Student: A lysine on a helix of the target, S-adenosylmethionine decarboxylase proenzyme from Bacillales, stands out at this site: two phenylalanines and a glutamate of an antibody Fv gather around it.

The target sequence is: MDTMGRHVISELWGCDFDKLNDMEFIEKTFVDAALKSGAEIREVAFHKFAPQGVSGVVIISESHLTIHSFPEHGYASIDVYTCGHLDPTIAADYIAEALGAQTRETIELPRGMGPIEIKQAKAL

The starting Fv is: VH: QVQLQESGPGLVKPSQTLSLTCSFSGFSISNLFFRWGWIRQPSGKGLEWLAYIDSSGSTRYNPSLKSRLTISKDTSKNQVSLKITSVTAADTAVYFCARDEFMGFDYWGQGTLVTVSS VL: DIQMTQSTSSLSASVGDRVTITCRASQRIEWLVAWYQQKPGKAVKLLIYYTSPLQSGVPSRFSGSGSGTDYTLTISSLQQEDFATYFCQQGVSLTRTFGQGTKLEIK

Co-folded model of the target and the binder:
């Protein structure tokens, strides 16, 4: 793979309200996803919003993972950006399953390749 | 249920190579959400992590020992092996294999004692 | 390489006591600490991961806390079966490091 980075963006629909509104669960899920992808953790920061919703980031040696959840819509937007040999789809798939996503739309963008061309890979 | 069983030589002479095998039952070592590790404990001392190997075959070693360590797996036998070259009396310990759930080693074998003595 | 220090090597306590065991990391470990129990003749047992969640089957009298470099394991009311050696372990780096252990003995 001859890119500076692989950037996976996922739209997660039909997730459980309680999971999407649980900052501690989301934090642990993202840290676990990063570790299972072979990443080294640098920093973890998550914030719970009123009345609901969670935003957060896990900074790894090879970029990051992020989320913003909308529990009232059963929706979360996530991205997993990795460099080097890491496969961002491992973490993205783990997160989608852990949050109980009923459907998802996922794209991967190669980064550092000049003009951005959207390349759609259909995920299940 | 998950069970882990260490197998080793019991007694090894100095300068020889120590070989250990861990057999897993109730779980496949091909599962990508786990790693397989070795930890040792000299008599009366603490735990020292030695190595792990993941489902893809990627390995990581304790930096102070890595020139002497080799971890490998045989997925057809559901086994993980560790070799330690050029052993000395300092390598006398109980050796454990363990399943690594990334945030912790969640299943451990009973351990096997290896004594390095002439 | 991240060092994990358990400054107390042994503690004496009685059944019913509240005990706290401490662990200090040489750098921030982002809550990625696990705690283990070791008894002679028994397999080592994971008690706590990621600072506070209990492993399945671990009694609720065990709890964990901490942040940054300082982490603790607490047993709220000691039982006879809790006398053992306890180890902390960091999981933030790609290598693994254990504390030296704290032996909890009957008084």
């Amino acid at each position: 793979m001859d890119t500076m980075g692989r950037h996976v963006i996922s739209e997660l629909w039909g997730c459980d309200f309680d999971k999407l509104n649980d900052m501690e669960f989301i934090e642990k899920t993202f840290v676990d996803a990063a570790l299972k992808s072979g990443a080294e953790i640098r920093e973890v920061a998550f914030h719970k919003f009123a009345p609901q919703g969670v935003s957060g980031v896990v900074i790894i040696s090879e970029s990051h993972l992020t989320i913003h959840s909308f529990p009232e819509h059963g929706y979360a937007s996530i991205d997993v950006y990795t460099c080097g040999h890491l496969d961002p789809t491992i973490a993205a798939d783990y997160i989608a399953e852990a949050l109980g996503a009923q459907t998802r739309e996922t794209i991967e963008l190669p980064r550092g390749m000049g003009p951005i061309e959207i390349k759609q890979a259909k995920a299940l | 249920q998950v069970q882990l069983q260490e197998s080793g030589p019991g007694l090894v002479k100095p300068s020889q190579t120590l070989s250990l095998t861990c057999s897993f039952s109730g779980f496949s070592i091909s599962n990508l959400f786990f790693r397989w590790g070795w930890i040792r404990q000299p008599s009366g001392k603490g735990l020292e992590w030695l190595a792990y190997i993941d489902s893809s075959g990627s390995t990581r070693y304790n930096p102070s020992l890595k020139s002497r360590l080799t971890i490998s797996k045989d997925t057809s036998k559901n086994q993980v092996s560790l070799k330690i070259t050029s052993v000395t009396a300092a390598d006398t310990a109980v050796y454990f294999c363990a399943r690594d759930e990334f945030m912790g080693f969640d299943y451990w074998g009973q351990g096997t004692l290896v004594t390095v003595s002439s | 390489d991240i060092q994990m220090t358990q400054s107390t090597s042994s503690l004496s306590a009685s059944v019913g006591d509240r005990v706290t065991i401490t662990c200090r990391a040489s750098q921030r470990i982002e809550w990625l600490v696990a705690w283990y129990q070791q008894k002679p003749g028994k397999a080592v047992k994971l008690l706590i991961y990621y600072t506070s969640p209990l492993q399945s089957g671990v009694p609720s009298r065990f709890s964990g806390s901490g942040s940054g470099t300082d982490y603790t394991l607490t047993i709220s009311s000691l039982q006879q079966e809790d006398f053992a050696t306890y180890f902390c372990q960091q999981g933030v780096s790609l290598t693994r490091t254990f504390g030296q252990g704290t032996k909890l003995e009957i008084k």

How are substitutions in this binder judged?

Tutor: Every structure and every effect on binding is computed, and none is measured. Numbering runs sequentially along each chain, without an antibody scheme. Binder residues carry the label VH or VL, and numbered residues without one belong to the target.

Student: Does VH glutamate 101 to asparagine make the association with the target less stable?

Tutor: Yes, it is predicted to be far less stable. In CDR-H3, the glutamate forms a salt bridge with that lysine, Lys36, despite lying near the similarly charged Asp32. The asparagine candidate has no reliable modelled placement, so I can only infer that losing the charge pair costs more than easing the repulsion gains. The start remains the running best.

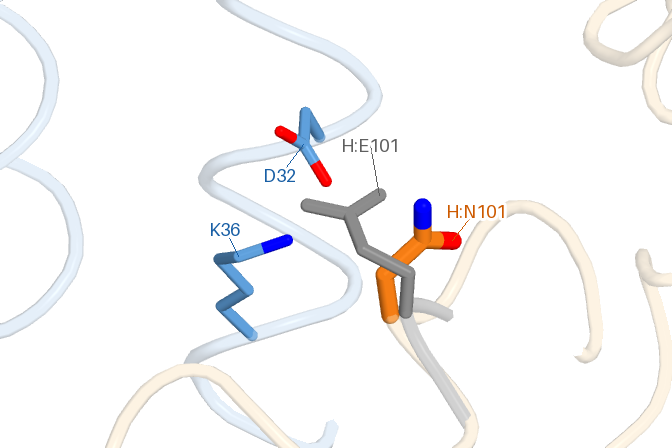
VH glutamate 101 to asparagine is laid onto the earlier pose, with the old side chain gray, the new one orange, and target Asp32 and Lys36 blue. The close-ups each come from a single predicted structure, whose polar contacts are dashed; a bond that most other predictions lack is treated as absent in the text.

Student: Does VL glycine 91 to leucine leave the target bound more firmly than the running best does?

Tutor: No, far less firmly, by prediction. This CDR-L3 glycine only grazes Leu35, and with leucine the arrangement of the complex is uncertain. There may be no room for a side chain, or the loop may need glycine's flexibility, but the contacts don't settle it. Glycine stays.

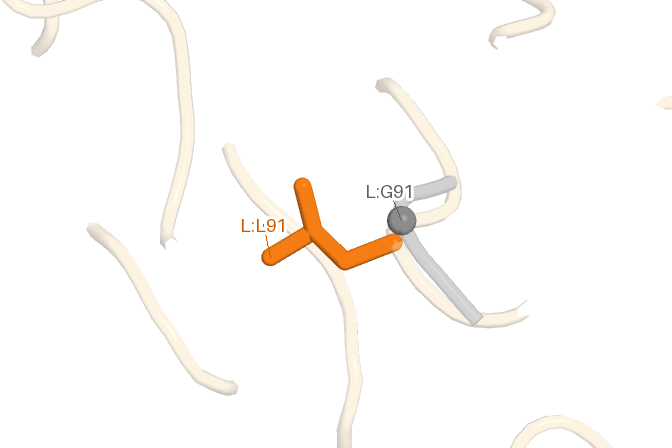
VL glycine 91 to leucine is laid onto the earlier pose, with no target residue near enough to draw.

Student: Does VL tyrosine 50 to glutamate weaken or strengthen the binder's grip?

Tutor: It greatly weakens the predicted grip, so tyrosine stays. This CDR-L2 residue hydrogen-bonds to Glu27 and rests against Glu27, Lys28 and Val31. The candidate cannot be placed with confidence, but glutamate presumably gives up the ring's packing while bringing a negative charge toward Glu27.

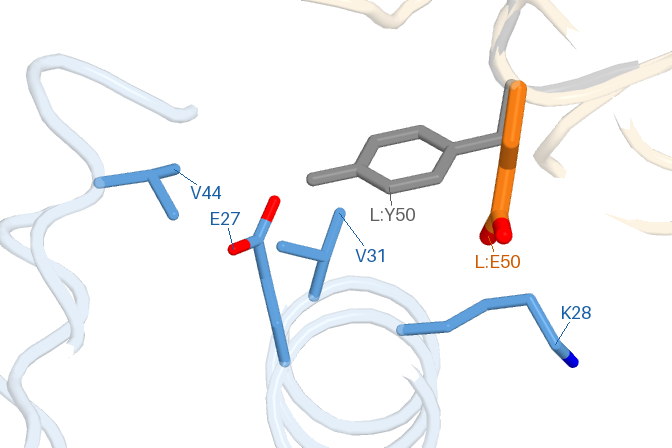
VL tyrosine 50 to glutamate is overlaid on the earlier pose beside target Glu27, Lys28, Val31 and Val44.

Student: Does VL tryptophan 31 to lysine push affinity up or down?

Tutor: Up, in the prediction, and this candidate becomes the running best. The CDR-L1 tryptophan lies against Val44, whereas lysine forms a salt bridge with Glu27. Pairing with that acidic side chain appears to be worth more than the large ring's nonpolar contact.

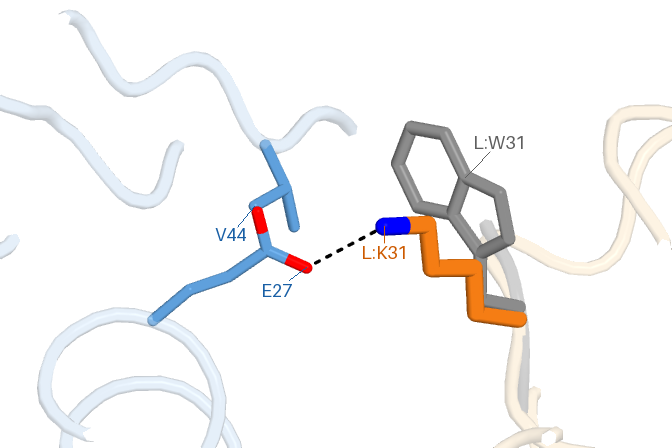
VL tryptophan 31 to lysine is shown with target Glu27 and Val44.

Student: Does VH methionine 103 to leucine make the association less stable?

Tutor: No, the modelled association becomes more stable, and leucine is carried forward. In CDR-H3, methionine touches Lys28, Val31 and Asp32, and leucine keeps Lys28 and Asp32. Meanwhile VH Phe33 gains a backbone hydrogen bond to Lys36 and packing against Ile90 and Glu97. The benefit may therefore be indirect, with the shorter, branched side chain letting VH settle more snugly.

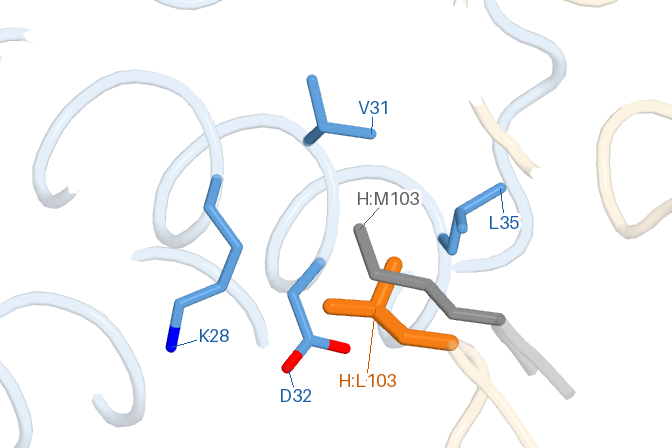
VH methionine 103 to leucine is shown with target Lys28, Val31, Asp32 and Leu35.

Student: With VH glutamate 101 to threonine, is the target held more firmly than by the running best?

Tutor: No, it is expected to be held less firmly. Threonine preserves the backbone hydrogen bond that this position now makes to Lys36, but it cannot form the salt bridge. VH Phe33 also loses Ile90 and Glu97, although VL Glu30 gains contacts with Glu43 and the Val44 backbone. Both neutral replacements suggest that the charge matters, and glutamate stays.

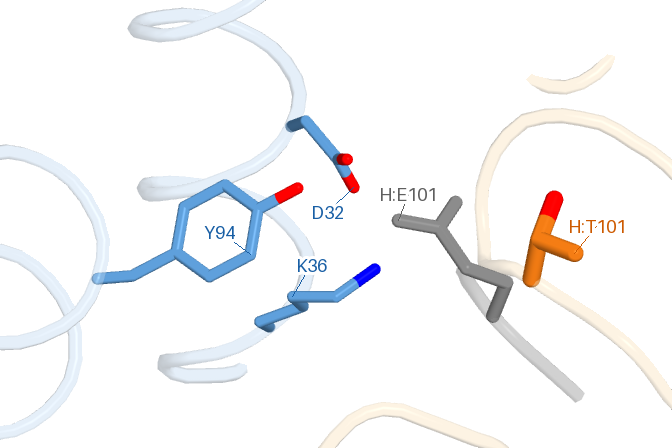
VH glutamate 101 to threonine is shown with target Asp32, Lys36 and Tyr94.

Student: Is the grip weakened or strengthened by VL tyrosine 50 to phenylalanine?

Tutor: Weakened, as modelled, so tyrosine is retained. The ring still meets Glu27, Lys28 and Val31, but without the hydroxyl there is no hydrogen bond to Glu27. VH Phe33 also comes away from Ile90 and Glu97. I infer that this spot favors a hydrogen-bond donor along with the ring.

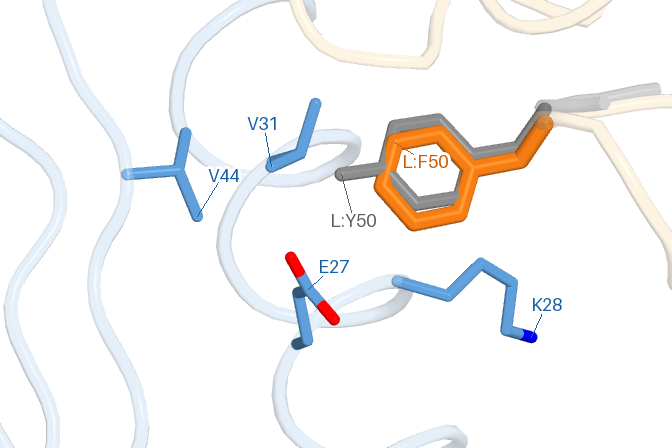
VL tyrosine 50 to phenylalanine is shown with target Glu27, Lys28, Val31 and Val44.

Student: Which way does VH leucine 32 to isoleucine move affinity?

Tutor: Neither way, it seems, as predicted affinity is about the same. The CDR-H1 leucine just brushes Ile90, and isoleucine makes fuller contact with it. That small gain between similar nonpolar side chains brings no clear benefit, and the running best keeps leucine.

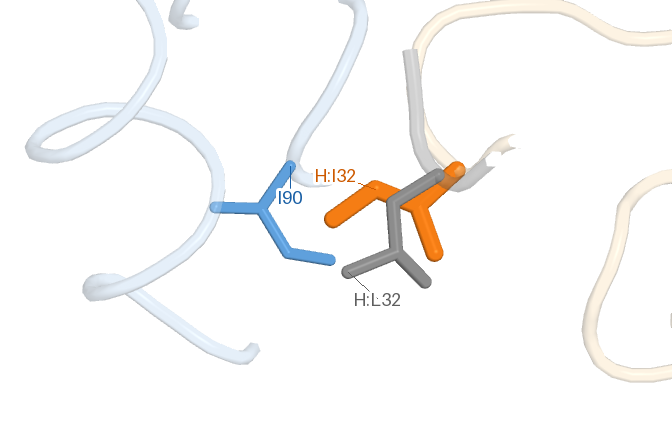
VH leucine 32 to isoleucine is shown with target Ile90.

Student: Does VH phenylalanine 102 to valine destabilize the association?

Tutor: Yes, computed stability falls, and phenylalanine stays. Both side chains reach Leu35 and Lys36 from CDR-H3, but the smaller valine probably covers less of the leucine and of the lysine's hydrocarbon stem. VH Phe33 loses Ile90 too, and a new hydrogen bond from VH Arg35 to the backbone of target Leu35 apparently doesn't compensate.

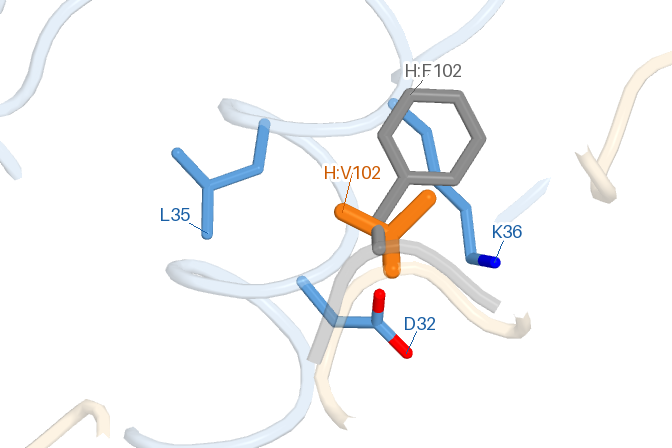
VH phenylalanine 102 to valine is shown with target Asp32, Leu35 and Lys36.

Student: Does VH leucine 103 to tyrosine leave the target more firmly bound?

Tutor: No, the prediction is much looser binding, so leucine remains. It fits against Lys28 and Asp32, while the tyrosine candidate yields no trustworthy arrangement. A long, rigid ring may be too bulky this close to the helix, though there are no dependable new contacts to confirm that.

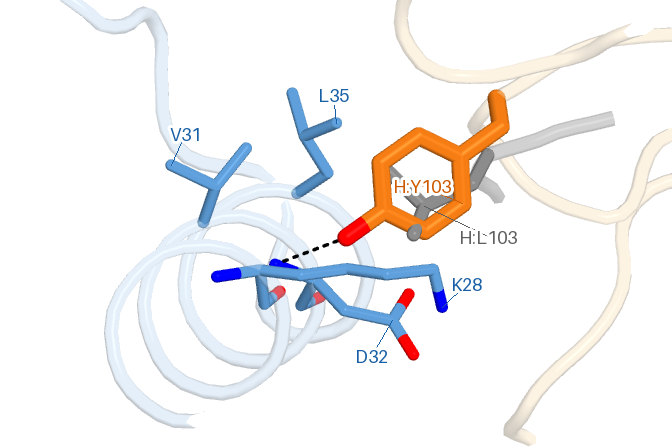
VH leucine 103 to tyrosine is shown with target Lys28, Val31, Asp32 and Leu35.

Student: Does VH phenylalanine 33 to glycine loosen or tighten the grip?

Tutor: It loosens the modelled grip and is not kept. This CDR-H1 ring spans Lys36, Ile90, Asp93, Tyr94 and Glu97, and glycine retains only the backbone hydrogen bond to Lys36. VH Glu101 loses its own backbone bond to that lysine. VL Glu30 picks up Glu43 and the Val44 backbone, but the missing packing likely counts for more.

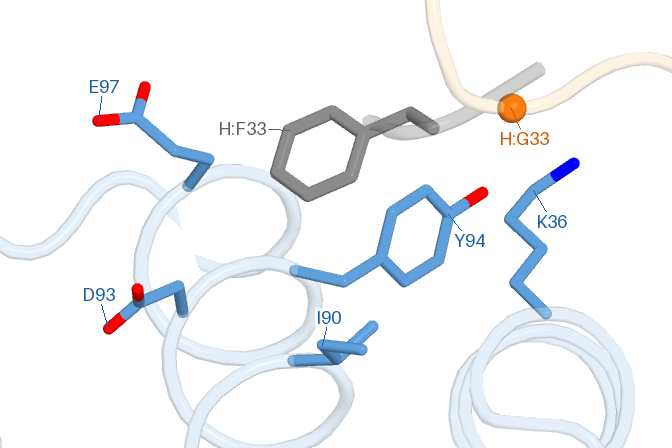
VH phenylalanine 33 to glycine is shown with target Lys36, Ile90, Asp93, Tyr94 and Glu97.

Student: Does VH phenylalanine 33 to glutamate send affinity up or down?

Tutor: Far down, by prediction, so phenylalanine stays. The contacts change much as with glycine: the ring's packing disappears, while this position's backbone bond to Lys36 survives. The larger penalty plausibly comes from putting a negative charge near Asp93 and Glu97.

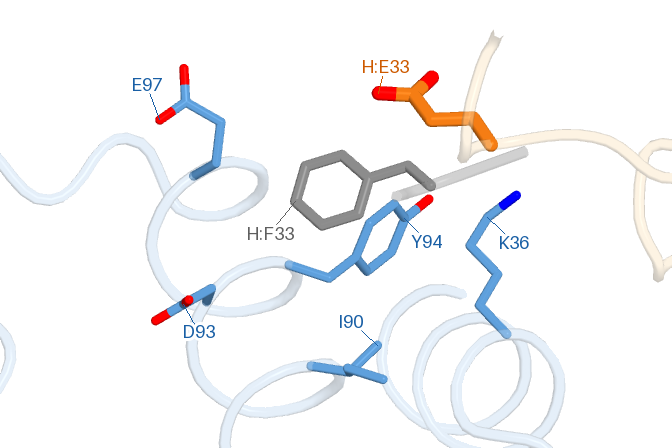
VH phenylalanine 33 to glutamate is shown with target Lys36, Ile90, Asp93, Tyr94 and Glu97.

Student: Does VL glutamate 30 to leucine make the association less stable?

Tutor: No, it is predicted to become more stable, and leucine joins the running best. The CDR-L1 glutamate rests on Ile41, while leucine reaches both Ile41 and Arg42. VL Arg28 also gains a salt bridge with Glu43, though VH Phe33 loses Glu97. Leucine probably suits the nonpolar Ile41 better, and removing an acid near Glu43 may help the new charge pair form.

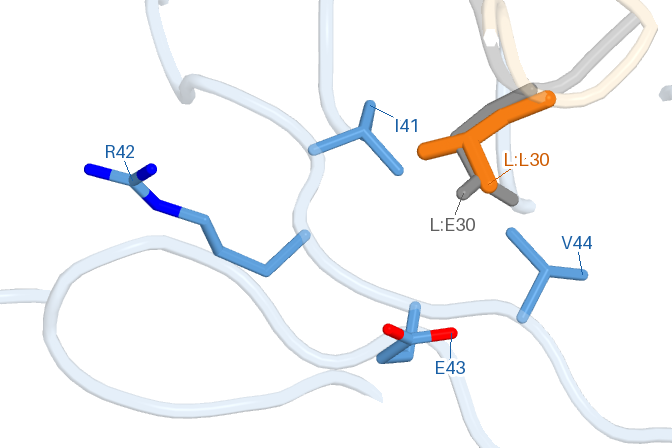
VL glutamate 30 to leucine is shown with target Ile41, Arg42, Glu43 and Val44.

Student: Is the target bound more firmly after VL leucine 30 to alanine?

Tutor: No, far less firmly in the prediction, so leucine stays. Alanine touches Glu43 instead of Ile41 and Arg42, and the binder shifts on the target. VH Phe33 loses Lys36 and Ile90, while new contacts appear, including a salt bridge from VH Asp54 to Lys36. Leucine's bulk seems to help set the Fv's orientation in a way that a methyl group cannot.

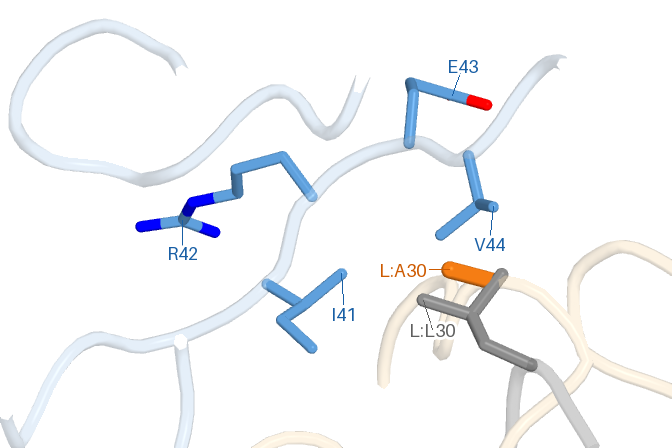
VL leucine 30 to alanine is shown with target Ile41, Arg42, Glu43 and Val44.

Student: Does VL proline 53 to threonine weaken or strengthen the grip?

Tutor: Neither, the computed grip is essentially unchanged. The CDR-L2 proline has no consistent contact with the target, and threonine leans against Lys28. That lysine already meets VL Tyr49, VL Tyr50 and VH Leu103, so another neighbor may add little. Proline is retained.

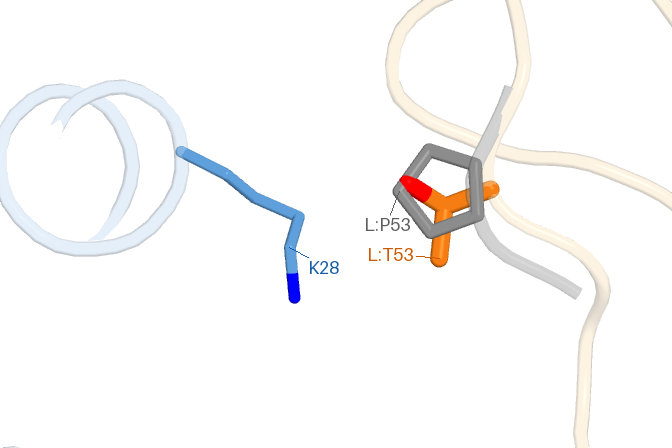
VL proline 53 to threonine is shown with target Lys28.

Student: Now that VL Leu30 is present, does VH leucine 32 to isoleucine push affinity up or down?

Tutor: In neither direction, according to the prediction. Again a glancing touch on Ile90 becomes proper packing without a clear gain, which suggests that either shape is tolerated. The running best is unchanged.

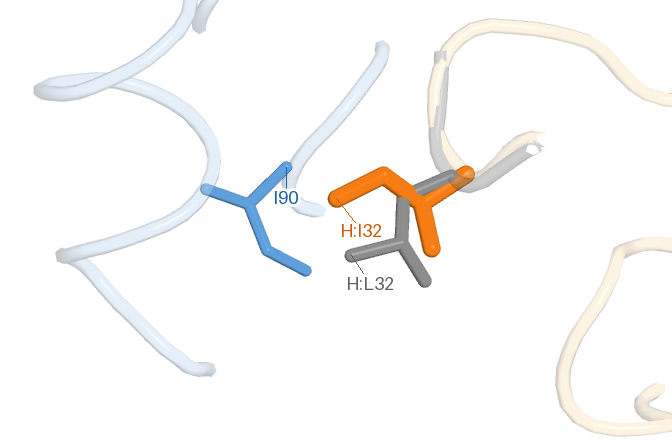
VH leucine 32 to isoleucine is shown beside target Ile90.

Student: Does VH leucine 103 to serine make the association less stable?

Tutor: Yes, much less stable as modelled, and leucine is kept. The small, polar serine scarcely reaches Lys28 and Asp32, where leucine sits closely. VH Glu101 loses both its salt bridge and its backbone bond to Lys36, and VH Phe33 trades Ile90 for Glu97. Filling this spot seems to brace the neighboring part of CDR-H3.

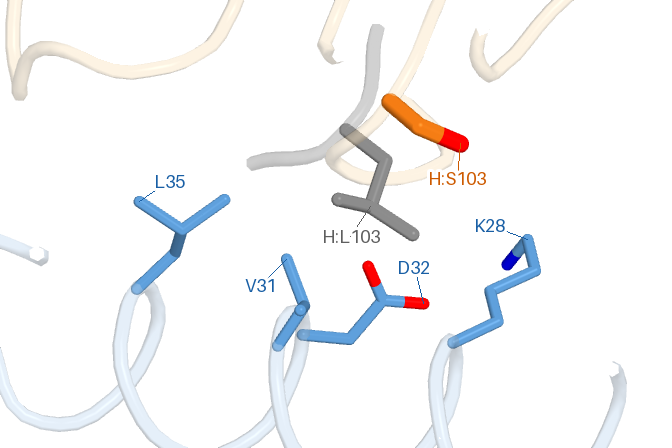
VH leucine 103 to serine is shown with target Lys28, Val31, Asp32 and Leu35.

Student: Which candidate is best overall?

Tutor: The one combining VL tryptophan 31 to lysine, VH methionine 103 to leucine and VL glutamate 30 to leucine. It is predicted to bind far better than the start, and its interface is modelled with confidence.

Its sequence is: VH: QVQLQESGPGLVKPSQTLSLTCSFSGFSISNLFFRWGWIRQPSGKGLEWLAYIDSSGSTRYNPSLKSRLTISKDTSKNQVSLKITSVTAADTAVYFCARDEFLGFDYWGQGTLVTVSS VL: DIQMTQSTSSLSASVGDRVTITCRASQRILKLVAWYQQKPGKAVKLLIYYTSPLQSGVPSRFSGSGSGTDYTLTISSLQQEDFATYFCQQGVSLTRTFGQGTKLEIK

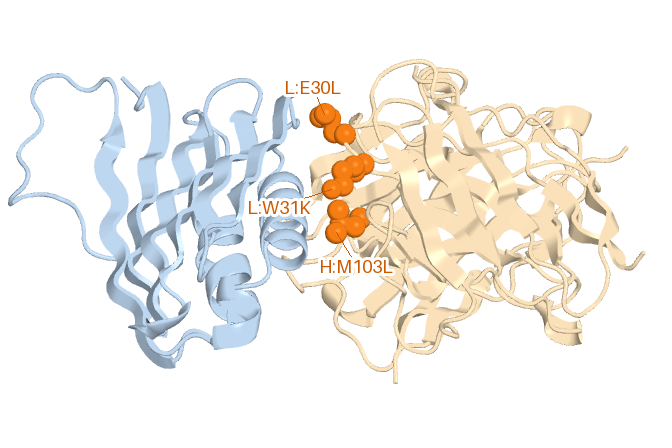
The whole final complex is shown with the target pale blue, the binder pale orange, and side chains that differ from the start as orange spheres.

Student: What does this target want from a binder?

Tutor: The predictions favor surrounding Lys36 with a negative charge at VH 101 and aromatic rings at VH 33 and VH 102, the first ring extending toward Ile90 and Tyr94 and the second covering Leu35. Against Lys28 and Asp32, they favor a medium-sized nonpolar side chain at VH 103, with leucine ahead of methionine. Glu27 is best served by a positive charge at VL 31 and a tyrosine hydroxyl at VL 50. Near Ile41 and Arg42, the preference is for leucine at VL 30, with VL Arg28 pairing with Glu43.

They disfavor acids at VH 33 or VL 50, which face acidic target residues, and neutral replacements at VH 101. They also argue against small side chains at VH 33, VH 102, VH 103 or VL 30, and against the added bulk of tyrosine at VH 103 or leucine at VL 91. Extra contact from VH 32 or VL 53 makes little predicted difference.